Side chain substitutions in an antibody Fv designed against a DUF2249 protein

The target is a DUF2249 domain-containing protein from Pseudomonadota: MEGSDEILVDARGLAAPEPLERVMDALDTLGPGQTIRLLLHREPFPLYELLAERGYAHATHEDVEGNYVILIRSSHDPTAPPARE

The starting Fv, with each chain numbered sequentially, is: VH: DVQLQESGPSLVKPSQTLSLTCSVTGDTDPFDAWSWIRKFPGNRLEYMGYVWYSGITKYNPSLKSRISITRDTSKNQYYLDLNSVTTEDTATYYCANVNGEYWGQGTLVTVSA VL: DIVLTQSPATLSVTPGNSVSLSCRASQSISNYLHWYQQKSHESPRLLIKAANKRVSGIPSRFSGSGSGTDFTLSINSVETEDFGMYFCQQLLKSPYTFGGGTKLEIK

Predicted starting complex, target first:
């Protein structure tokens, strides 16, 4: 399957429960070398613990517009881009 | 703006269940999760647990056999049930979003015969 | 549970002087630490998120620093409105525990 190395999940402005459902769906499809790029208005601290429990690492930064960008990858994928702390 | 308000009884007898409601109004983010936190006499804060809008919960292990946090998304209300209370459960109870940006005013619950 | 130890328990200061409050974690929590102020009969107020990010509306005399296990809240030129309790909270792993607090009082 040839495709992008990045899976975009833009959850800004979505109503519950759709944002979490989209993240979980993207995790199910995440393959070697792929990264999920998640966009949110708020930092999702409980999600970080959920990700770690399932073997995913994250790196979070705030963009110039004040959005939170969370990059998610498998903790055990040596070909994925390095997580940022 | 987001506002939280706790409601429920101010006095509960030992062995009963303490039941509190957190009412949330305003423009909330769907990735927010909602915490219950209590402050004991002497200014010690204890994190009790949280619930996401989806229903996913995490509880403080020290309370896991007694605590239940639930929600009704149609009312935007979040509930704390603490079973089998003793006088040591006397505290001011707060609801807050997990990120700590919004807190209710707090409600004092006294557990006494 | 991750234990947060705040020191000193009480800090007496003359307004106009600067102070530093310590929070130490029992294990690394990266930068997942918040600082709160709580005055008598009020709810906690978030001052600093993620160790060093001042919340909108918080005076610039408040700043946070540190990562890993050692964190500091600094208040430059303490004002009379700053007296009260200060708590740290970790958000790495549930339960998201609080420190025991530091009482900032007038000297």
């Amino acid at each position: 399957m040839e495709g992008s190395d990045e899976i975009l999940v833009d959850a800004r402005g979505l109503a519950a429960p759709e944002p979490l459902e989209r993240v979980m769906d993207a995790l199910d499809t995440l393959g070697p070398g792929q990264t999920i790029r998640l966009l949110l208005h708020r930092e999702p601290f409980p999600l970080y613990e959920l990700l770690a429990e399932r073997g995913y690492a994250h790196a979070t930064h705030e963009d110039v517009e004040g959005n939170y960008v969370i990059l998610i990858r498998s903790s055990h994928d040596p070909t994925a881009p390095p997580a940022r702390e | 703006d987001v506002q939280l308000q706790e409601s429920g009884p101010s006095l509960v007898k030992p062995s009963q269940t303490l039941s509190l409601t957190c009412s949330v109004t305003g423009d909330t983010d769907p990735f927010d999760a909602w915490s219950w936190i209590r402050k004991f006499p002497g200014n010690r804060l204890e994190y009790m647990g949280y619930v996401w809008y989806s229903g996913i919960t995490k509880y403080n292990p020290s309370l896991k056999s007694r605590i239940s946090i639930t929600r009704d998304t149609s009312k935007n209300q979040y509930y704390l049930d603490l079973n089998s209370v003793t006088t040591e459960d006397t505290a001011t109870y707060y609801c807050a979003n997990v990120n700590g940006e919004y807190w209710g005013q707090g409600t004092l619950v006294t557990v006494s015969a | 549970d991750i234990v947060l130890t705040q020191s000193p328990a009480t800090l007496s200061v003359t307004p106009g002087n600067s102070v530093s409050l310590s929070c130490r974690a029992s294990q690394s929590i990266s930068n997942y630490l918040h600082w709160y102020q709580q005055k008598s009969h009020e709810s906690p107020r978030l001052l600093i998120k993620a160790a060093n990010k001042r919340v909108s509306g918080i005076p610039s005399r408040f700043s946070g620093s540190g990562s890993g296990t050692d964190f500091t809240l600094s208040i430059n030129s303490v004002e009379t409105e700053d007296f009260g309790m200060y708590f740290c909270q970790q958000l790495l792993k549930s339960p998201y525990t609080f420190g025991g607090g530091t009482k900032l009082e007038i000297k």

All structures and outcomes here come from computational prediction, and none has been measured.

Round 1 changes heavy glutamate 101 to glutamine and light tyrosine 96 to histidine. What this does to predicted binding is weaken it relative to the starting design, which remains the reference, meaning the best design so far. Heavy Glu101 forms a salt bridge with target Arg42, whereas the neutral glutamine only grazes it. Light His96 keeps the tyrosine's hydrogen bond to target Glu49, while heavy Tyr50 gives up its packing on target Pro46 to bond with Glu49 too. Either the lost charge or this rearrangement could be responsible.

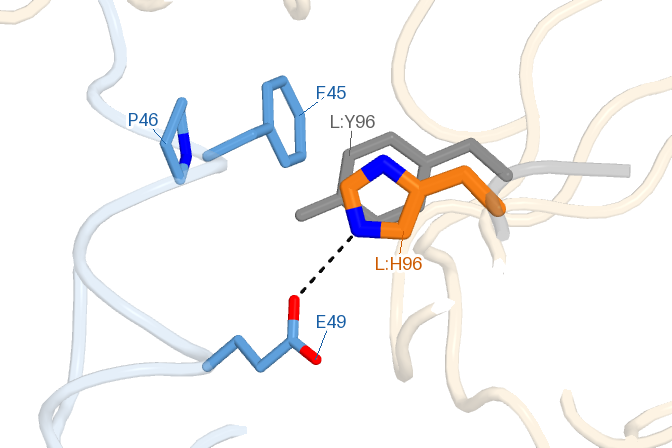
Light tyrosine 96 to histidine, with the old side chain in gray, the new one in orange, and target Phe45, Pro46 and Glu49 in blue. Each close-up shows one of several predicted models, with close polar atoms joined by dashes; the text goes by what most predictions agree on, which may be fewer bonds.

Round 2 combines heavy glutamate 101 to glutamine with light tyrosine 32 to glycine. The model suggests that the pair leaves affinity far lower than before. In the reference, light Tyr32 lies against target Phe45 and Tyr48 and hydrogen bonds to His58. Glycine has no side chain to do any of that, a plausible cost on top of losing the heavy Glu101 charge. The variant cannot be placed reliably on the target, so its contacts are unknown.

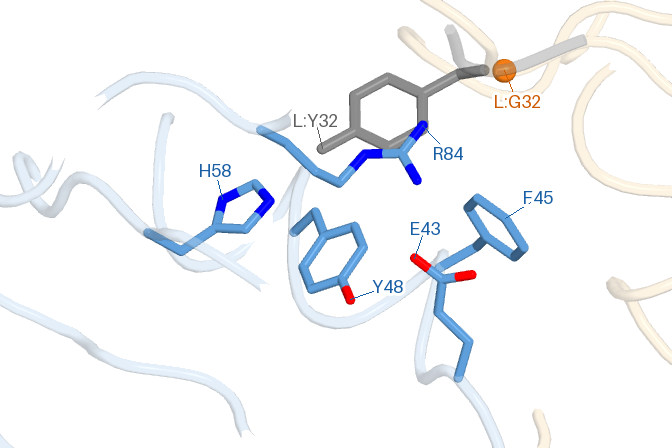
Light tyrosine 32 to glycine, with target Glu43, Phe45, Tyr48, His58 and Arg84.

For round 3, consider heavy tyrosine 50 to arginine. Relative to the reference, predicted affinity is sharply lowered. The tyrosine rests on target Pro46, and aromatic rings generally pair well with proline. The arginine variant has no dependable binding geometry, so one can only infer that a flexible, charged side chain suits this spot poorly, even with target Glu49 nearby.

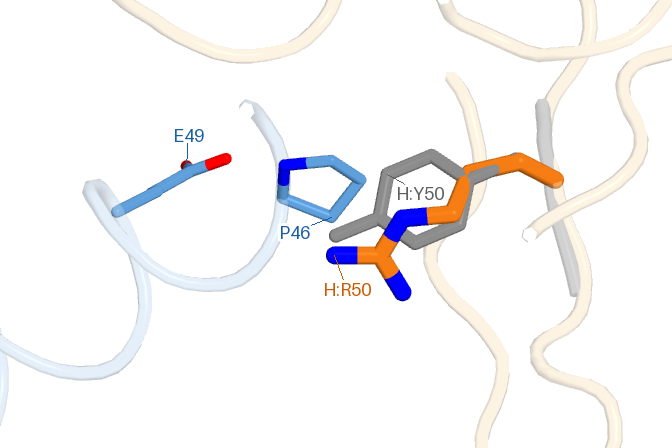
Heavy tyrosine 50 to arginine, overlaid on the reference pose, with target Pro46 and Glu49.

Round 4 brings in heavy aspartate 29 to asparagine and light lysine 49 to leucine, which together weaken modelled binding. Heavy Asn29 sits against target Arg42 as the aspartate does, but without a complementary charge. Light position 49, in the framework, trades a hydrogen bond to target Tyr68 for packing on Phe45, and light Leu91 loses its own contact with that ring. Gains elsewhere, including a salt bridge from light Lys53 to target Glu43, evidently do not compensate.

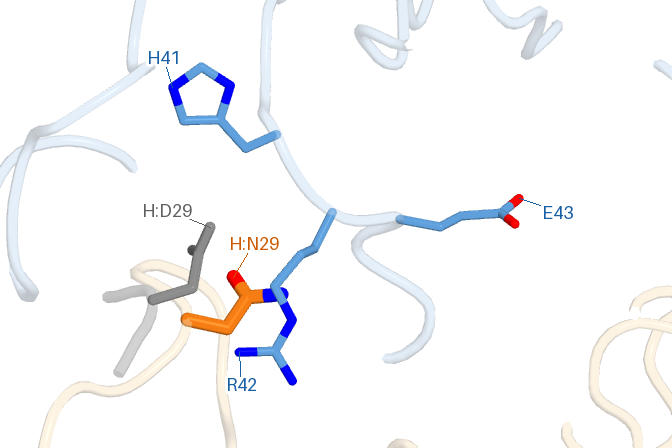
Heavy aspartate 29 to asparagine, with target His41, Arg42 and Glu43.

Round 5 changes heavy tyrosine 50 to phenylalanine. In this variant, the binder's computed hold on the target is weaker. Only a hydroxyl is removed, yet the ring no longer keeps steady contact with target Pro46, which heavy Ala33 now touches. Taken with the arginine result, this suggests that the position needs both ring and hydroxyl, the latter perhaps holding the former in place.

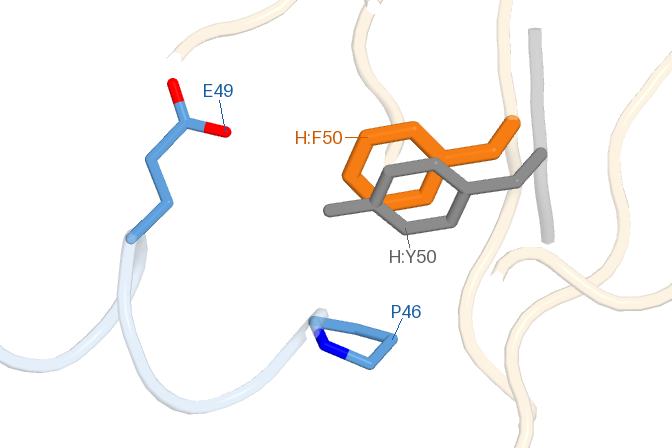
Heavy tyrosine 50 to phenylalanine, with target Pro46 and Glu49.

In round 6, predicted binding after heavy asparagine 99 to aspartate is worse than that of the reference. This CDR-H3 asparagine touches target Phe45 and hydrogen bonds to the backbone of Glu43. Aspartate keeps the packing but loses the bond, and the hydrogen bond from heavy Tyr102 to target Arg42 goes too. A likely problem is that a hydrogen bond donor has become a negative charge beside the acidic Glu43.

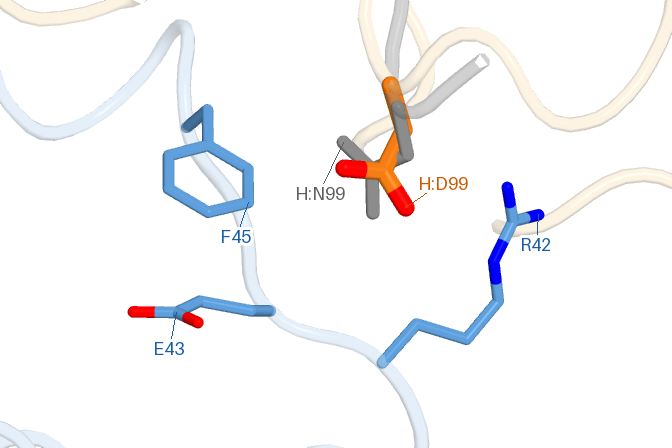
Heavy asparagine 99 to aspartate, with target Arg42, Glu43 and Phe45.

Round 7 changes light histidine 34 to isoleucine. What this does to predicted binding is strengthen it, and the variant becomes the reference. The histidine, in CDR-L1, touches target Phe45, while the isoleucine has no consistent target contact, so the local contacts do not explain the gain. The effect may be indirect: heavy Pro30 now meets target Leu14, and target Arg42 gains packing from heavy Asp32 and a hydrogen bond from the heavy Asp27 backbone, though it loses its bond to heavy Tyr102.

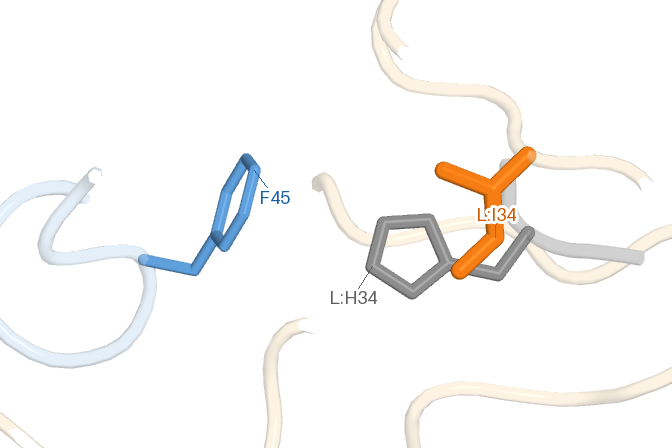
Light histidine 34 to isoleucine, with target Phe45.

Round 8 pairs heavy lysine 58 to glutamine with heavy tyrosine 102 to phenylalanine. The model suggests that affinity stays about where it was, and neither is kept. Heavy Gln58 loses the lysine's salt bridge to target Glu53, and either ring at heavy 102 only brushes target Arg42. The bridge from heavy Glu101 to Arg42 also disappears, so neither charge pair looks indispensable here.

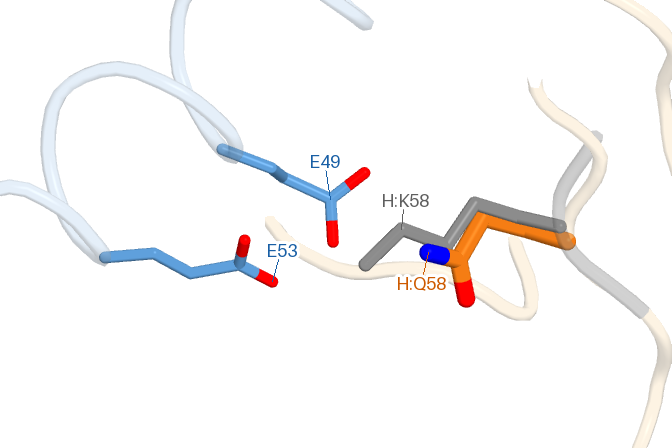
Heavy lysine 58 to glutamine, with target Glu49 and Glu53.

For round 9, take light leucine 91 to valine with light serine 94 to isoleucine. Against the reference, expected affinity is lowered. Both CDR-L3 positions keep their contacts: 91 lies against target Phe45, and 94 bonds to target Glu49 through its backbone. Elsewhere, light Tyr96 gains packing on Glu49 and heavy Asp27 loses its bond to target Arg42. The shorter valine or bulkier isoleucine may fit less well, but the contacts give no clear cause.

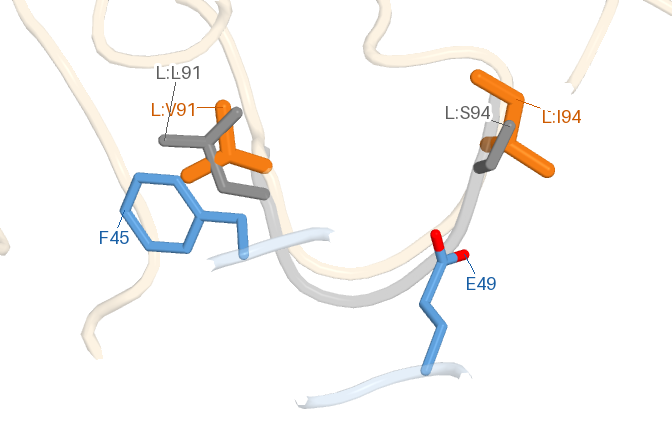
Light serine 94 to isoleucine and leucine 91 to valine, with target Phe45 and Glu49.

Round 10 introduces heavy asparagine 99 to glycine and light serine 30 to aspartate, which leave modelled binding essentially as is, so the reference stands. Heavy Gly99 loses the bond to the target Glu43 backbone and scarcely reaches Phe45, and the heavy Glu101 salt bridge again drops out. Light position 30 gives up only a glancing contact with target Glu85. Unless the two substitutions offset each other, the trouble in round 6 is probably the added charge more than the missing bond.

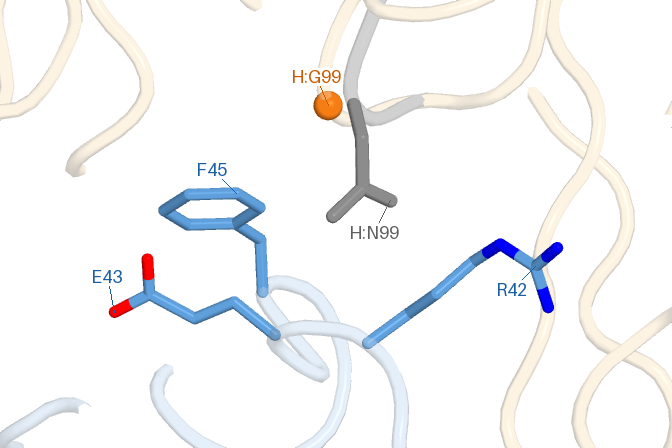
Heavy asparagine 99 to glycine, with target Arg42, Glu43 and Phe45.

Round 11 changes heavy tyrosine 53 to glutamine and heavy lysine 58 to arginine, both in CDR-H2. In this variant the predicted hold on the target is stronger, and both are carried forward. Going into this round, heavy Tyr53 rests only on target Ala16. The slimmer glutamine keeps that contact, reaches Leu20 and hydrogen bonds to its backbone. Heavy Arg58 preserves the salt bridge with target Glu53 and also lies along Glu49, a sensible place for a broad, positive group. Farther off, light Lys53 pairs with target Glu62. Either substitution, or both, could account for the gain.

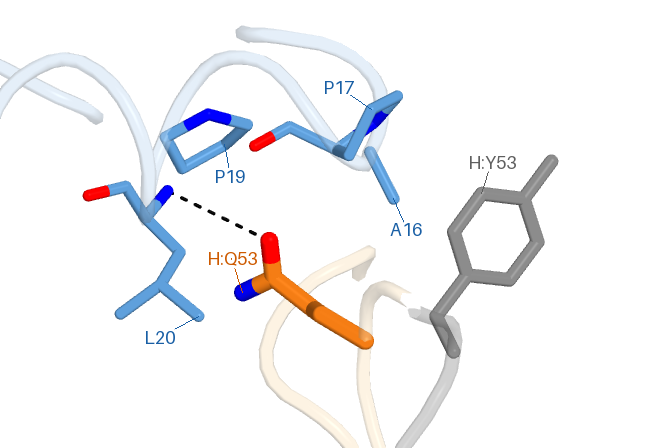
Heavy tyrosine 53 to glutamine, with target Ala16, Pro17, Pro19 and Leu20.

In round 12, computed binding after light tyrosine 96 to valine is far worse than that of the reference. The tyrosine hydrogen bonds to target Glu49, which a short, nonpolar valine cannot do, and no trustworthy pose emerges. Histidine keeps that bond in round 1 and its variant suffers less, consistent with a need for reach and a polar tip.

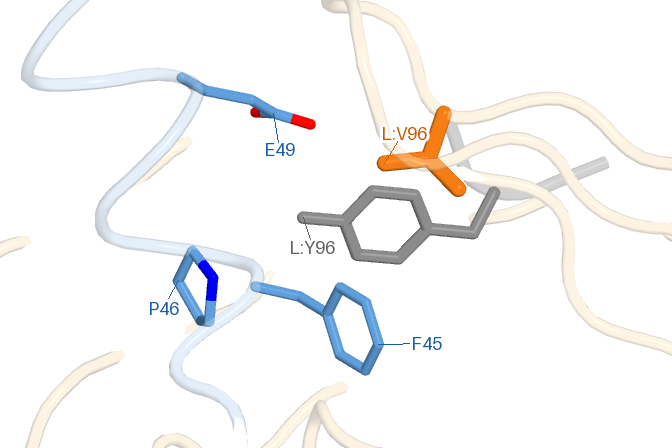
Light tyrosine 96 to valine, with target Phe45, Pro46 and Glu49.

Round 13 changes heavy proline 30 to glycine and heavy phenylalanine 31 to methionine. Their effect on predicted binding is to strengthen it, and both join the reference. The proline lies against target Leu14, Ala15, Ala16 and Pro19, which glycine only skims. Methionine retains the phenylalanine's contacts with target Pro19, Leu40 and Pro44 but not Ala11, while heavy Gln53 picks up target Pro17. Since CDR-H1 itself touches less, the benefit may come from a more flexible loop and side chain settling onto this nonpolar patch with less strain.

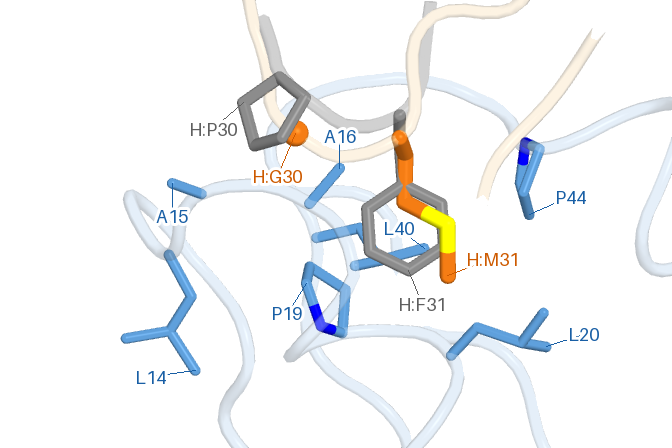
Heavy phenylalanine 31 to methionine and proline 30 to glycine, with target Leu14, Ala15, Ala16, Pro19, Leu20, Leu40 and Pro44.

Round 14 changes light leucine 92 to lysine. The model puts affinity about where it was, and the leucine stays. Either side chain makes only marginal contact with target Glu49, so the added charge finds no partner there. Heavy Arg58 loses a salt bridge it has with Glu49 in the reference, at no evident cost.

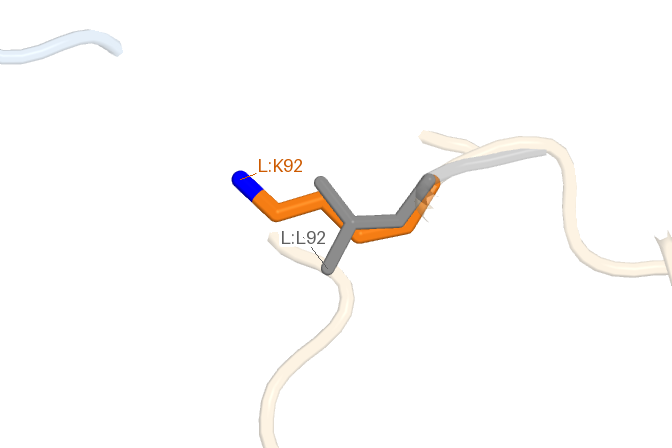
Light leucine 92 to lysine, with no target residue near enough to be drawn.

For round 15, consider heavy aspartate 29 to leucine with light leucine 92 to valine. Relative to the reference, predicted affinity is lowered. Heavy Leu29 moves its packing from target Arg42 to Gly13, Leu14 and Ala15, bonding to Arg42 through its backbone instead. Heavy Met31 leaves target Pro19 and Leu40 for Arg42, and heavy Asp32 loses its salt bridge to that arginine. Light position 92 remains peripheral, so the rearranged CDR-H1 is the likelier cause, though this is not tested separately.

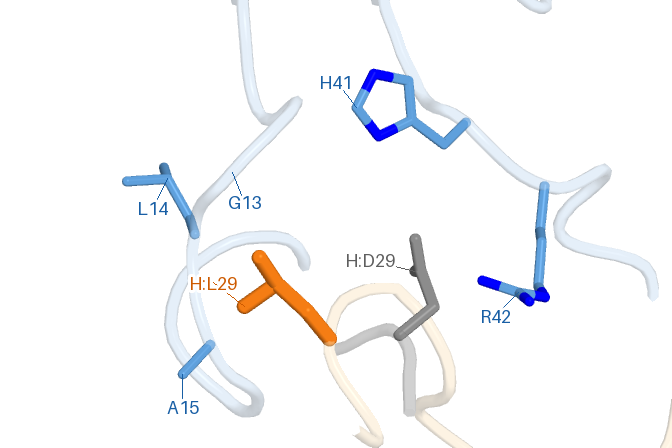
Heavy aspartate 29 to leucine, with target Gly13, Leu14, Ala15, His41 and Arg42.

Round 16 combines heavy glutamine 53 to phenylalanine with heavy asparagine 99 to glycine. Modelled binding afterward is worse than that of the reference. Heavy Phe53 touches only target Ala16, giving up Pro17, Leu20 and the backbone hydrogen bond. Heavy Gly99 again loses the bond to target Glu43, and target Arg42 swaps its salt bridge with heavy Glu101 for one with heavy Asp29. Because the glycine is tolerated in round 10, suspicion falls on the phenylalanine, although the backgrounds differ.

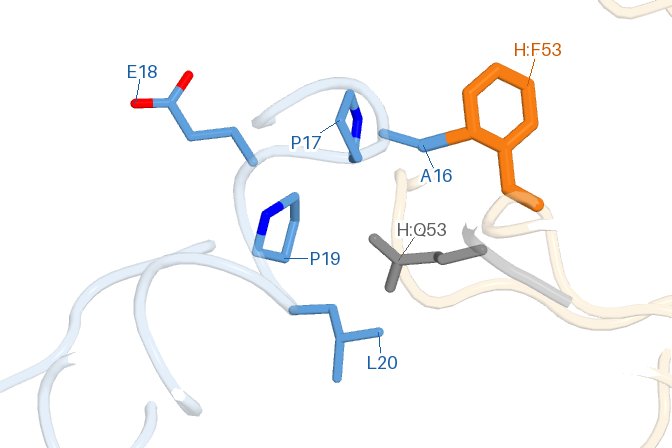
Heavy glutamine 53 to phenylalanine, with target Ala16, Pro17, Glu18, Pro19 and Leu20.

The best design overall is the one from round 13, predicted to bind far better than the start. It carries light Ile34 and heavy Gly30, Met31, Gln53 and Arg58: VH: DVQLQESGPSLVKPSQTLSLTCSVTGDTDGMDAWSWIRKFPGNRLEYMGYVWQSGITRYNPSLKSRISITRDTSKNQYYLDLNSVTTEDTATYYCANVNGEYWGQGTLVTVSA VL: DIVLTQSPATLSVTPGNSVSLSCRASQSISNYLIWYQQKSHESPRLLIKAANKRVSGIPSRFSGSGSGTDFTLSINSVETEDFGMYFCQQLLKSPYTFGGGTKLEIK

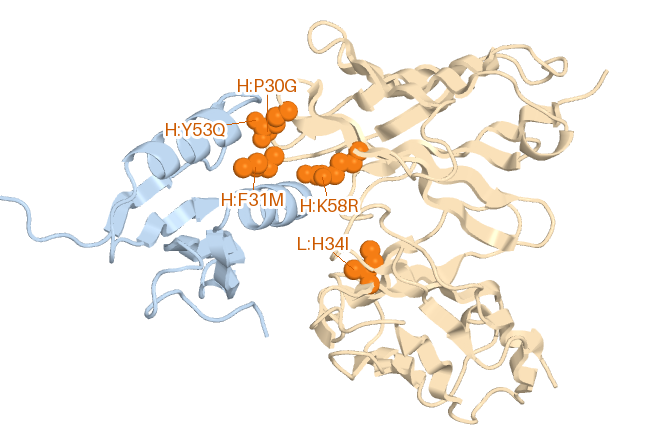
The final complex, with the target in pale blue, the binder in pale orange, and side chains that differ from the start as orange spheres.

The predictions favor a binder that surrounds target Phe45 and Pro46 with aromatic and aliphatic side chains: heavy Tyr50, Trp52 and Val98, and light Tyr32 and Leu91. The clearest preferences are for tyrosine at heavy 50 and at light 96, which bonds to target Glu49, and for isoleucine over histidine at light 34. On the evidence of paired substitutions, the target surface around Pro19 and Leu20 favors flexible residues, namely heavy Gly30, Met31 and a Gln53 that can bond to backbone, while heavy Arg58 suits target Glu49 and Glu53.

Around target Arg42, the predictions favor keeping acidic heavy Asp29, Asp32 and Glu101, although the Glu101 salt bridge can lapse without penalty. They argue against a negative charge at heavy 99, arginine or phenylalanine at heavy 50, and valine at light 96. With less certainty, they also disfavor removing the ring at light 32, placing leucine at heavy 29, or returning an aromatic side chain to heavy 53.